Designing an antibody Fv against formate dehydrogenase subunit delta

The target is bacterial formate dehydrogenase subunit delta: MRTQREQLLVMLNQIIDNNSYDRSPEQTADATATHLQKFWARSMKQQIIAYMDEDGSELCETGRLAVQKLQSI

The starting Fv, with its heavy chain (HC) and light chain (LC) each numbered sequentially: VH: QVQLVESGGGLVQPGGSLRLSCAASGLTFSDYAFNWVRQAPGKGLEWVSVIFEGGVVVYADSVKGRFTISRHNSKNTLYLEMNSLRPEDTAVYYCARVLEDEGMRMDVWGQGTTVTVSS VL: DIQLTQSPSSLSASVGDRVTITCQASQDFGIAINWYQQKPGKAPKLLIYDTSKLHTGVPSRFSASGSGTDFTFTISSLQPEDIATYYCQHSVINSGDSKTFGGGTKVEIK

All structures and binding outcomes here are computed predictions, not measurements.

1. Gain, loss or no change from LC Asn94Asp? A predicted gain. In CDR-L3, the asparagine rests against target Met11 and Ile15 and hydrogen-bonds to Gln14, whereas aspartate only grazes Met11. HC Val56, Val57 and Val58 pick up contacts with target His35, Asn18 and Gln14, while HC Glu100 loses its salt bridge to target Lys38. The benefit may therefore come from how the HC settles. This mutant becomes the current lead.

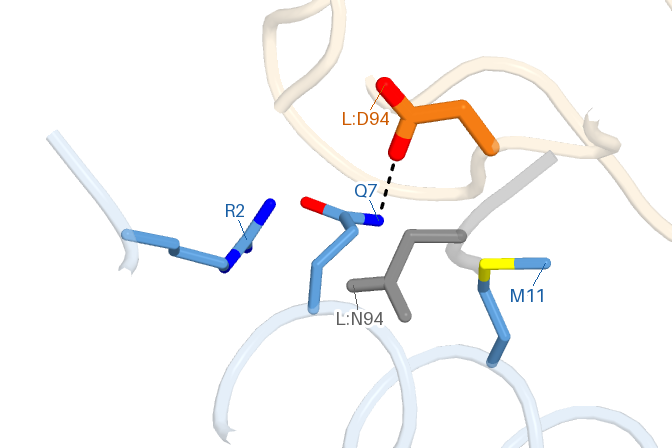
LC Asn94Asp, with the old side chain in gray, the new one in orange, and target Arg2, Gln7 and Met11 in blue. Only one of the repeated predictions is pictured each time, with dashes for its possible hydrogen bonds; the text goes by what most predictions agree on, which may be fewer bonds.

2. Would LC Ser95Tyr likely compromise the binder's hold on the target? Yes, the predicted hold weakens, and the mutation is dropped. Serine brushes target Gln7, Met11 and Gln14, but tyrosine finds no lasting partner, and HC Val56, HC Val58 and LC Val92 lose contacts. The ring may be too bulky here.

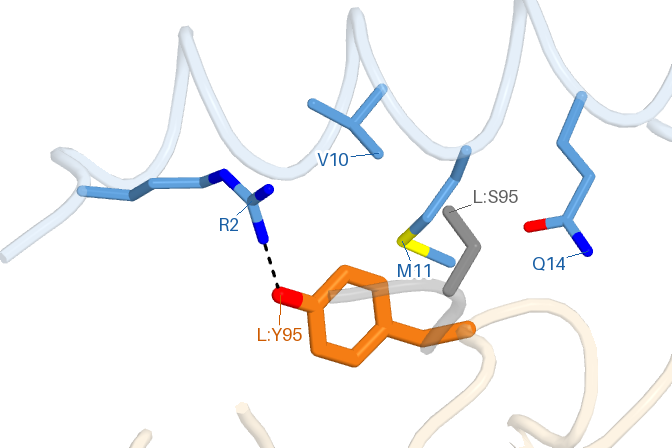
LC Ser95Tyr with target Val10, Met11 and Gln14.

3. If the HC Phe52Glu mutant were made, would it lose grip? No, its grip is predicted to tighten. This CDR-H2 glutamate lies against target His35 and Phe39, as phenylalanine does, and adds a hydrogen bond to His35, a plausible source of the gain. HC Val56 reaches target Ala31 and HC Val98 reaches target Phe39, though HC Val58 and LC Val92 lose some contact. This is now the current lead.

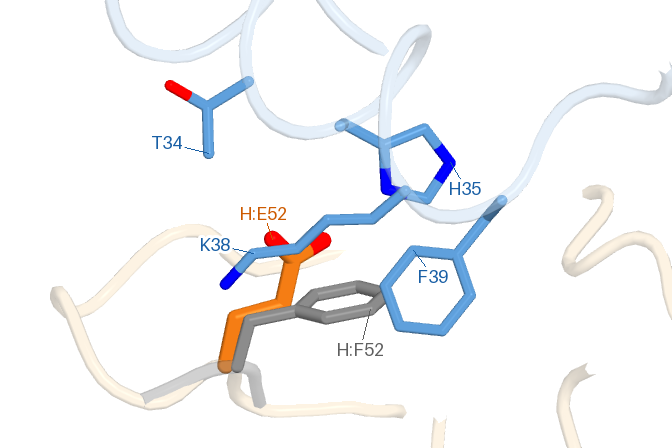
HC Phe52Glu with target His35, Lys38 and Phe39.

4. Gain, loss or no change from LC Ile93Leu/Asp94Asn? A computed gain. Isoleucine leans on target His35 and Phe39; leucine keeps Phe39 and forms a backbone hydrogen bond to His35. Where aspartate meets only target Met11, the restored asparagine contacts Met11 and Ile15 and hydrogen-bonds to Gln14, Trp40 and the Met11 backbone. An amide can both donate and accept hydrogen bonds, which may suit this site, but neither mutation can be credited alone. Both enter the current lead.

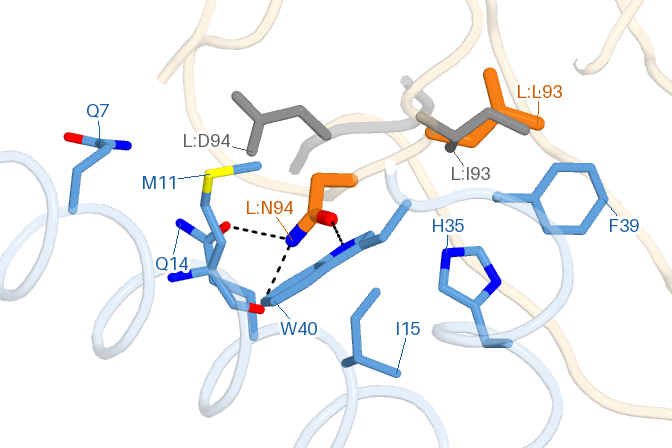
LC Ile93Leu/Asp94Asn with target Met11, Gln14, His35, Phe39 and Trp40.

5. Would LC Asn94Asp/Ser95Gln likely compromise the hold? Yes, the modelled hold is far weaker. Aspartate gives up the asparagine's whole network, and glutamine trades serine's contacts with target Gln14 and Asn18 for Ile15. LC Leu93 loses its bond to target His35, although HC Asp61 gains one to target Gln14. Since aspartate is favored in the first mutant, its effect probably depends on its neighbors. The current lead stays.

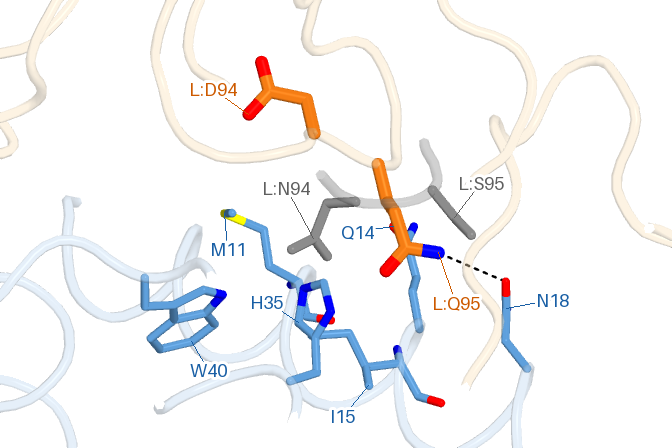
LC Asn94Asp/Ser95Gln with target Met11, Gln14, Ile15 and Asn18.

6. If LC Ser91Gly/Leu93Ala were made, would it lose grip? No, the predicted grip stays about the same, and the pair is not adopted. LC position 91 skims target Phe39 either way. Alanine keeps leucine's backbone bond to target His35 and its contact with Phe39, while LC Ile2 gains target Met44. A large side chain seems dispensable at LC position 93.

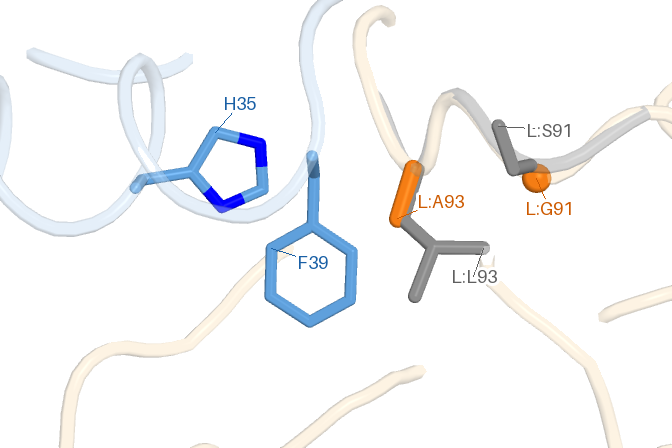
LC Ser91Gly/Leu93Ala with target His35 and Phe39.

7. Gain, loss or no change from LC Asn94Gln? A predicted loss, so asparagine stays. Glutamine still touches target Met11 but loses Ile15 and the hydrogen bonds to Gln14, Trp40 and the Met11 backbone. Its extra methylene probably carries the amide past its partners.

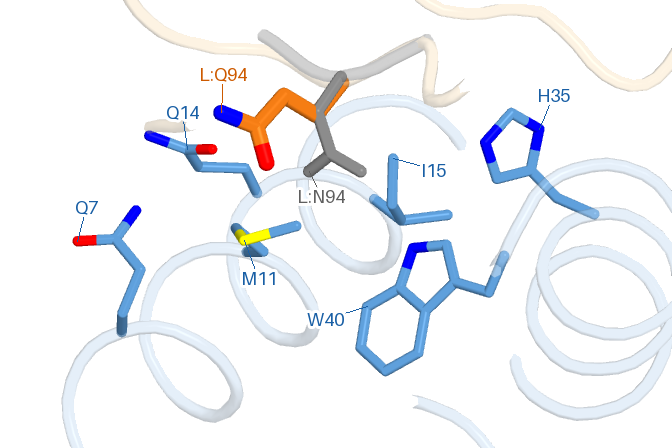
LC Asn94Gln with target Met11, Gln14, Ile15 and Trp40.

8. Would LC Phe29Met likely compromise the hold? Yes, and the predicted loss is large. In CDR-L1, phenylalanine nestles among target Gln4, Gln7, Leu8 and Met44, with a backbone hydrogen bond to Ser43. Methionine keeps all but Gln4. That small difference hardly explains the drop, though a flexible chain may fill the site less well than a flat ring. Phenylalanine is retained.

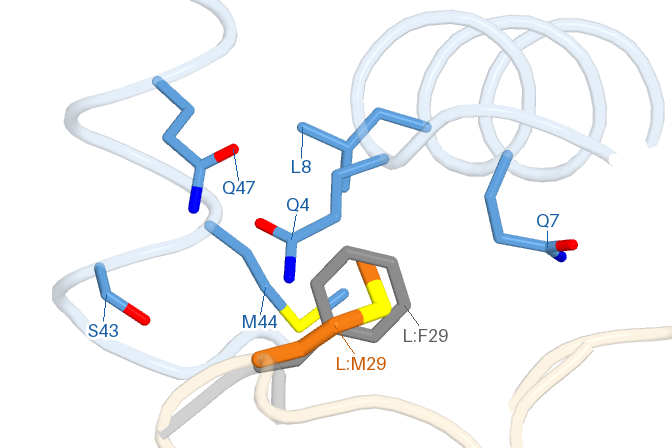
LC Phe29Met with target Gln4, Gln7, Leu8 and Met44.

9. If HC Glu52Val/LC Phe29Val were made, would it lose grip? Yes, its grip is expected to loosen greatly. HC Val52 contacts target Lys38 and Phe39 but lacks the hydrogen bond to His35. LC Val29 exchanges target Gln4 for Met11, and its backbone bond moves from Ser43 to Gln47. The binder shifts, breaking contacts along HC Val56 to Val58 and forming others, including a salt bridge from HC Glu102 to target Arg42. Either mutation could be responsible, and neither is kept.

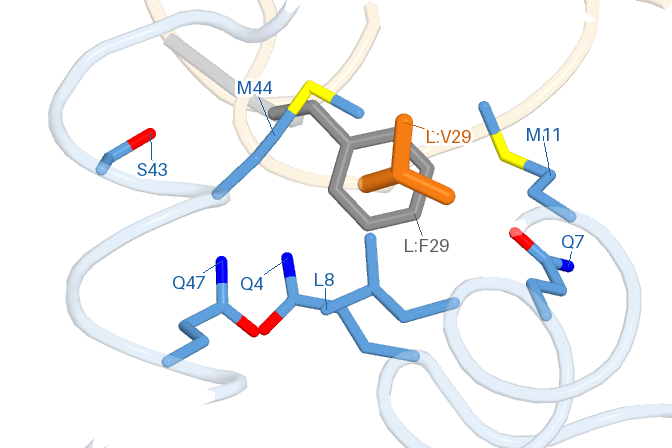
LC Phe29Val with target Gln4, Leu8, Met11, Met44 and Gln47.

10. Gain, loss or no change from LC Ser95His? A modelled loss, leaving the current lead in place. Serine lies against target Gln14 and hydrogen-bonds to Asn18; histidine meets Met11 instead, and LC Leu93 loses its bond to target His35. Like tyrosine, it may crowd the loop.

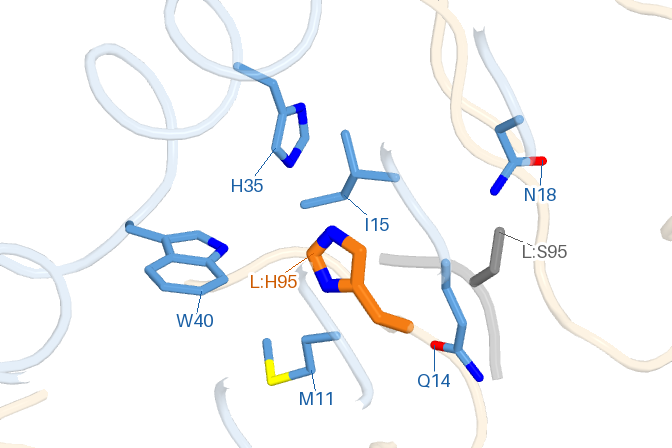
LC Ser95His with target Met11, Gln14, Asn18 and His35.

11. Would LC Asp28Gly/Phe29Leu likely compromise the hold? Yes, a weaker hold is predicted, and the pair is discarded. Glycine loses aspartate's backbone bond to target Gln4, leucine keeps the ring's partners except target Gln7, and HC Glu100 loses contact with target Lys38. A floppier loop or a less well filled site could each contribute.

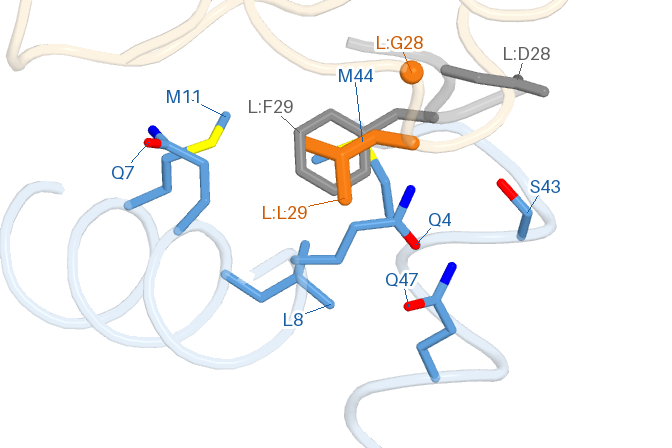
LC Asp28Gly/Phe29Leu with target Gln4, Gln7, Leu8 and Met44.

12. If HC Met104Pro/LC Val92Ile were made, would it lose grip? No, its computed grip tightens. Proline in CDR-H3 keeps methionine's contact with target Phe39, though HC Glu100 slips off that ring. Isoleucine retains valine's contact with target Met44 and also reaches Trp40. Better nonpolar burial or a stiffer loop might explain the gain. Both mutations join the current lead.

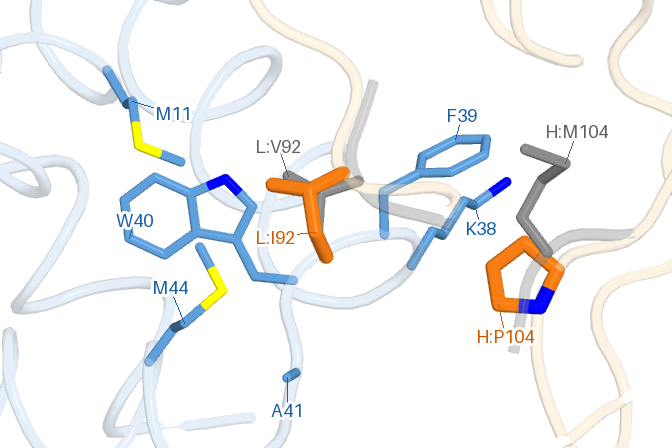
HC Met104Pro/LC Val92Ile with target Phe39, Trp40 and Met44.

13. Gain, loss or no change from LC Gln27Glu/Gly96Ala? Essentially no predicted change, and neither is carried forward. Glutamate turns a glancing contact with target Gln7 into a hydrogen bond, while LC position 96 still only grazes target Gln14. Competition from water may leave the new bond worth little.

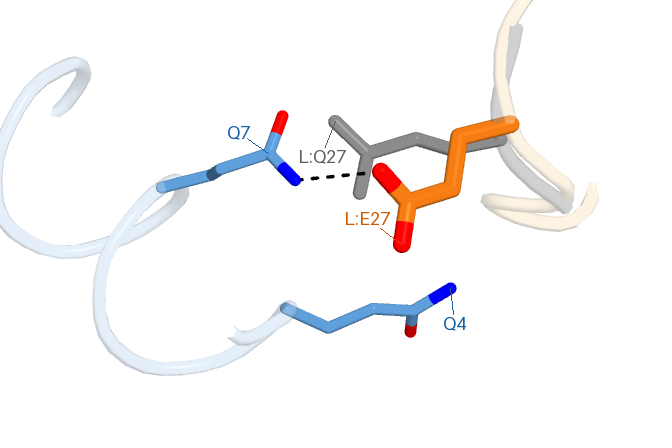
LC Gln27Glu with target Gln4 and Gln7.

14. Would HC Gly55Ala likely compromise the hold? Unlikely; the modelled hold stays about the same. Glycine and alanine both just brush target Asn19 and Arg23, so the added methyl seems to have little to engage. The current lead keeps glycine.

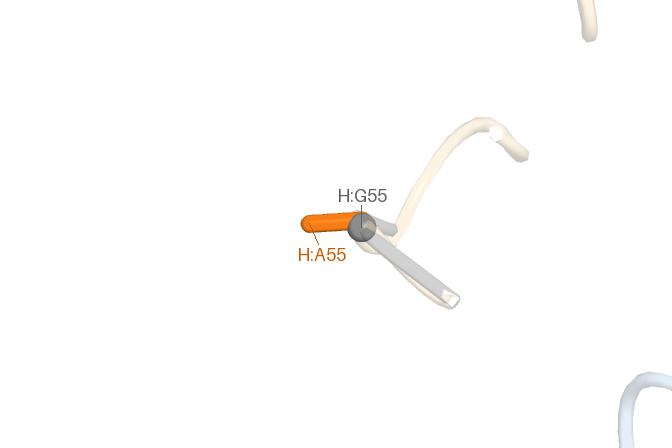
HC Gly55Ala, with no target residue near enough to be drawn.

15. If HC Tyr59Gln/LC Ile31Val were made, would it lose grip? Yes, its predicted grip loosens, so both are set aside. HC position 59 keeps its backbone bond to target Asn18, and LC position 31 still skims target Ala41, now with Met44 as well. These contacts do not explain the loss.

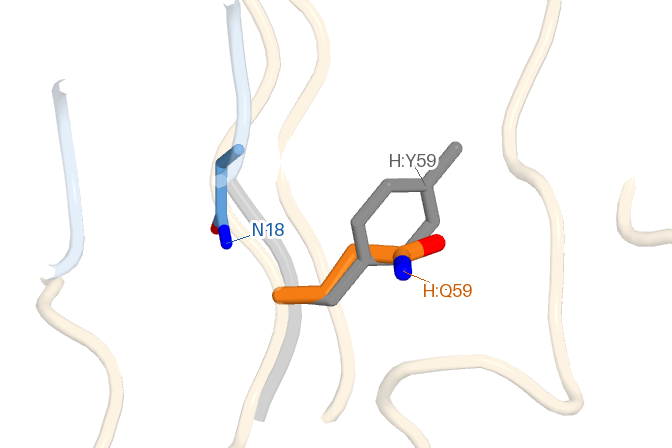
HC Tyr59Gln with target Asn18.

16. Gain, loss or no change from HC Val57Ala/Val98Leu? A computed loss, and both valines stay. Alanine preserves the backbone bond to target Asn19, leucine still meets target Phe39, and HC Glu52 and LC Asn94 even add contacts. The cause is unclear, though the branched valines may help support their loops.

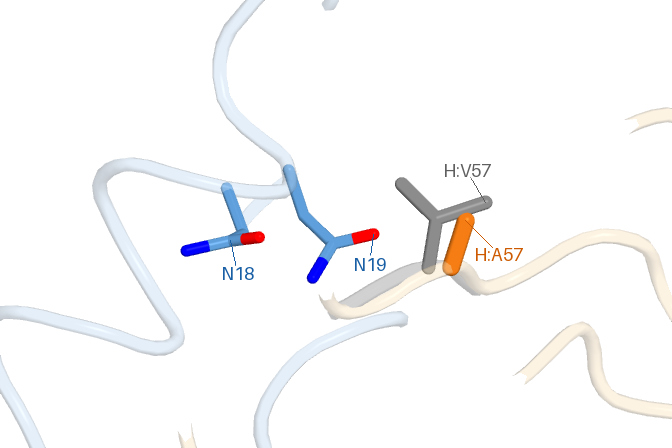
HC Val57Ala with target Asn18 and Asn19.

17. Would LC Ile92Asp likely compromise the hold? Yes, the predicted hold weakens sharply. Aspartate leaves target Trp40 and Met44 for Ala41. LC Leu93 loses target His35 and Phe39, and HC Tyr59 loses its bond to target Asn18, although HC Asp61, LC Asn94 and LC Ser95 find new contacts. A charge is probably costly on this nonpolar patch. Isoleucine remains.

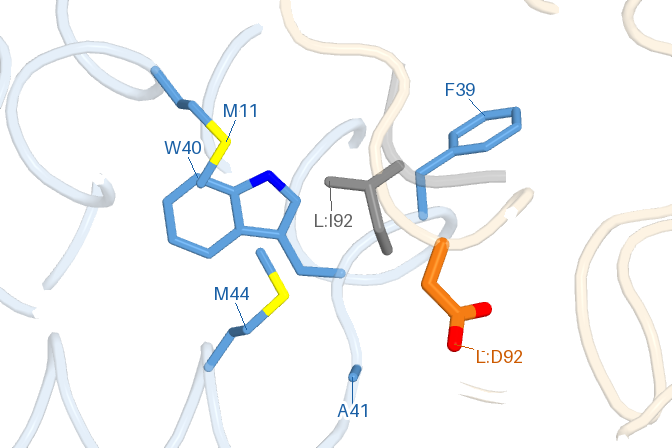
LC Ile92Asp with target Trp40, Ala41 and Met44.

The best design is mutant 12, which is predicted to bind far better than the start. It carries HC Phe52Glu/Met104Pro and LC Val92Ile/Ile93Leu, with LC position 94 back to asparagine.

Its sequence is: VH: QVQLVESGGGLVQPGGSLRLSCAASGLTFSDYAFNWVRQAPGKGLEWVSVIEEGGVVVYADSVKGRFTISRHNSKNTLYLEMNSLRPEDTAVYYCARVLEDEGPRMDVWGQGTTVTVSS VL: DIQLTQSPSSLSASVGDRVTITCQASQDFGIAINWYQQKPGKAPKLLIYDTSKLHTGVPSRFSASGSGTDFTFTISSLQPEDIATYYCQHSILNSGDSKTFGGGTKVEIK

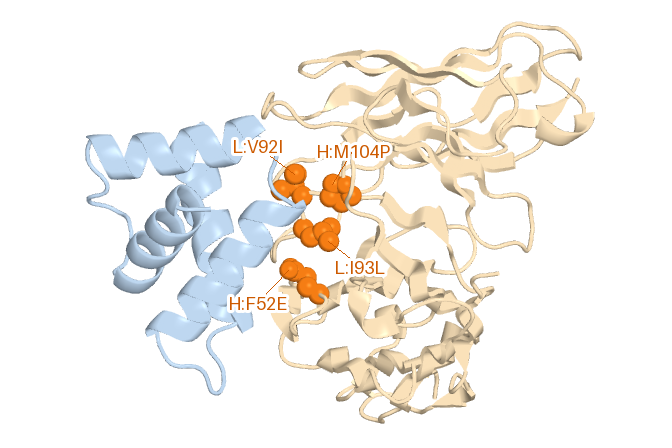
The final complex, with the target in pale blue, the binder in pale orange and side chains that differ from the start as orange spheres.

For this target, the predictions favor nonpolar side chains around its Leu8, Phe39, Trp40 and Met44. That means phenylalanine at LC position 29 and isoleucine at LC position 92, the latter introduced together with HC Pro104. HC Val98, HC Pro104 and LC Leu93 surround target Phe39, though LC position 93 appears to tolerate a smaller side chain.

At the polar sites, they favor hydrogen-bonding groups of matching reach: HC Glu52 for target His35, LC Asn94 for target Gln14 in the final loop, and a small LC Ser95 for target Asn18. Backbone bonds from LC Asp28, LC Leu93, HC Val57 and HC Tyr59 support the modelled interface, as do salt bridges from HC Glu53 and Glu100 to target Lys38 and from HC Lys64 to target Asp17.

The predictions argue against replacing the ring of LC Phe29 with an aliphatic chain, placing a negative charge at LC position 92, lengthening the amide of LC Asn94, or enlarging LC Ser95.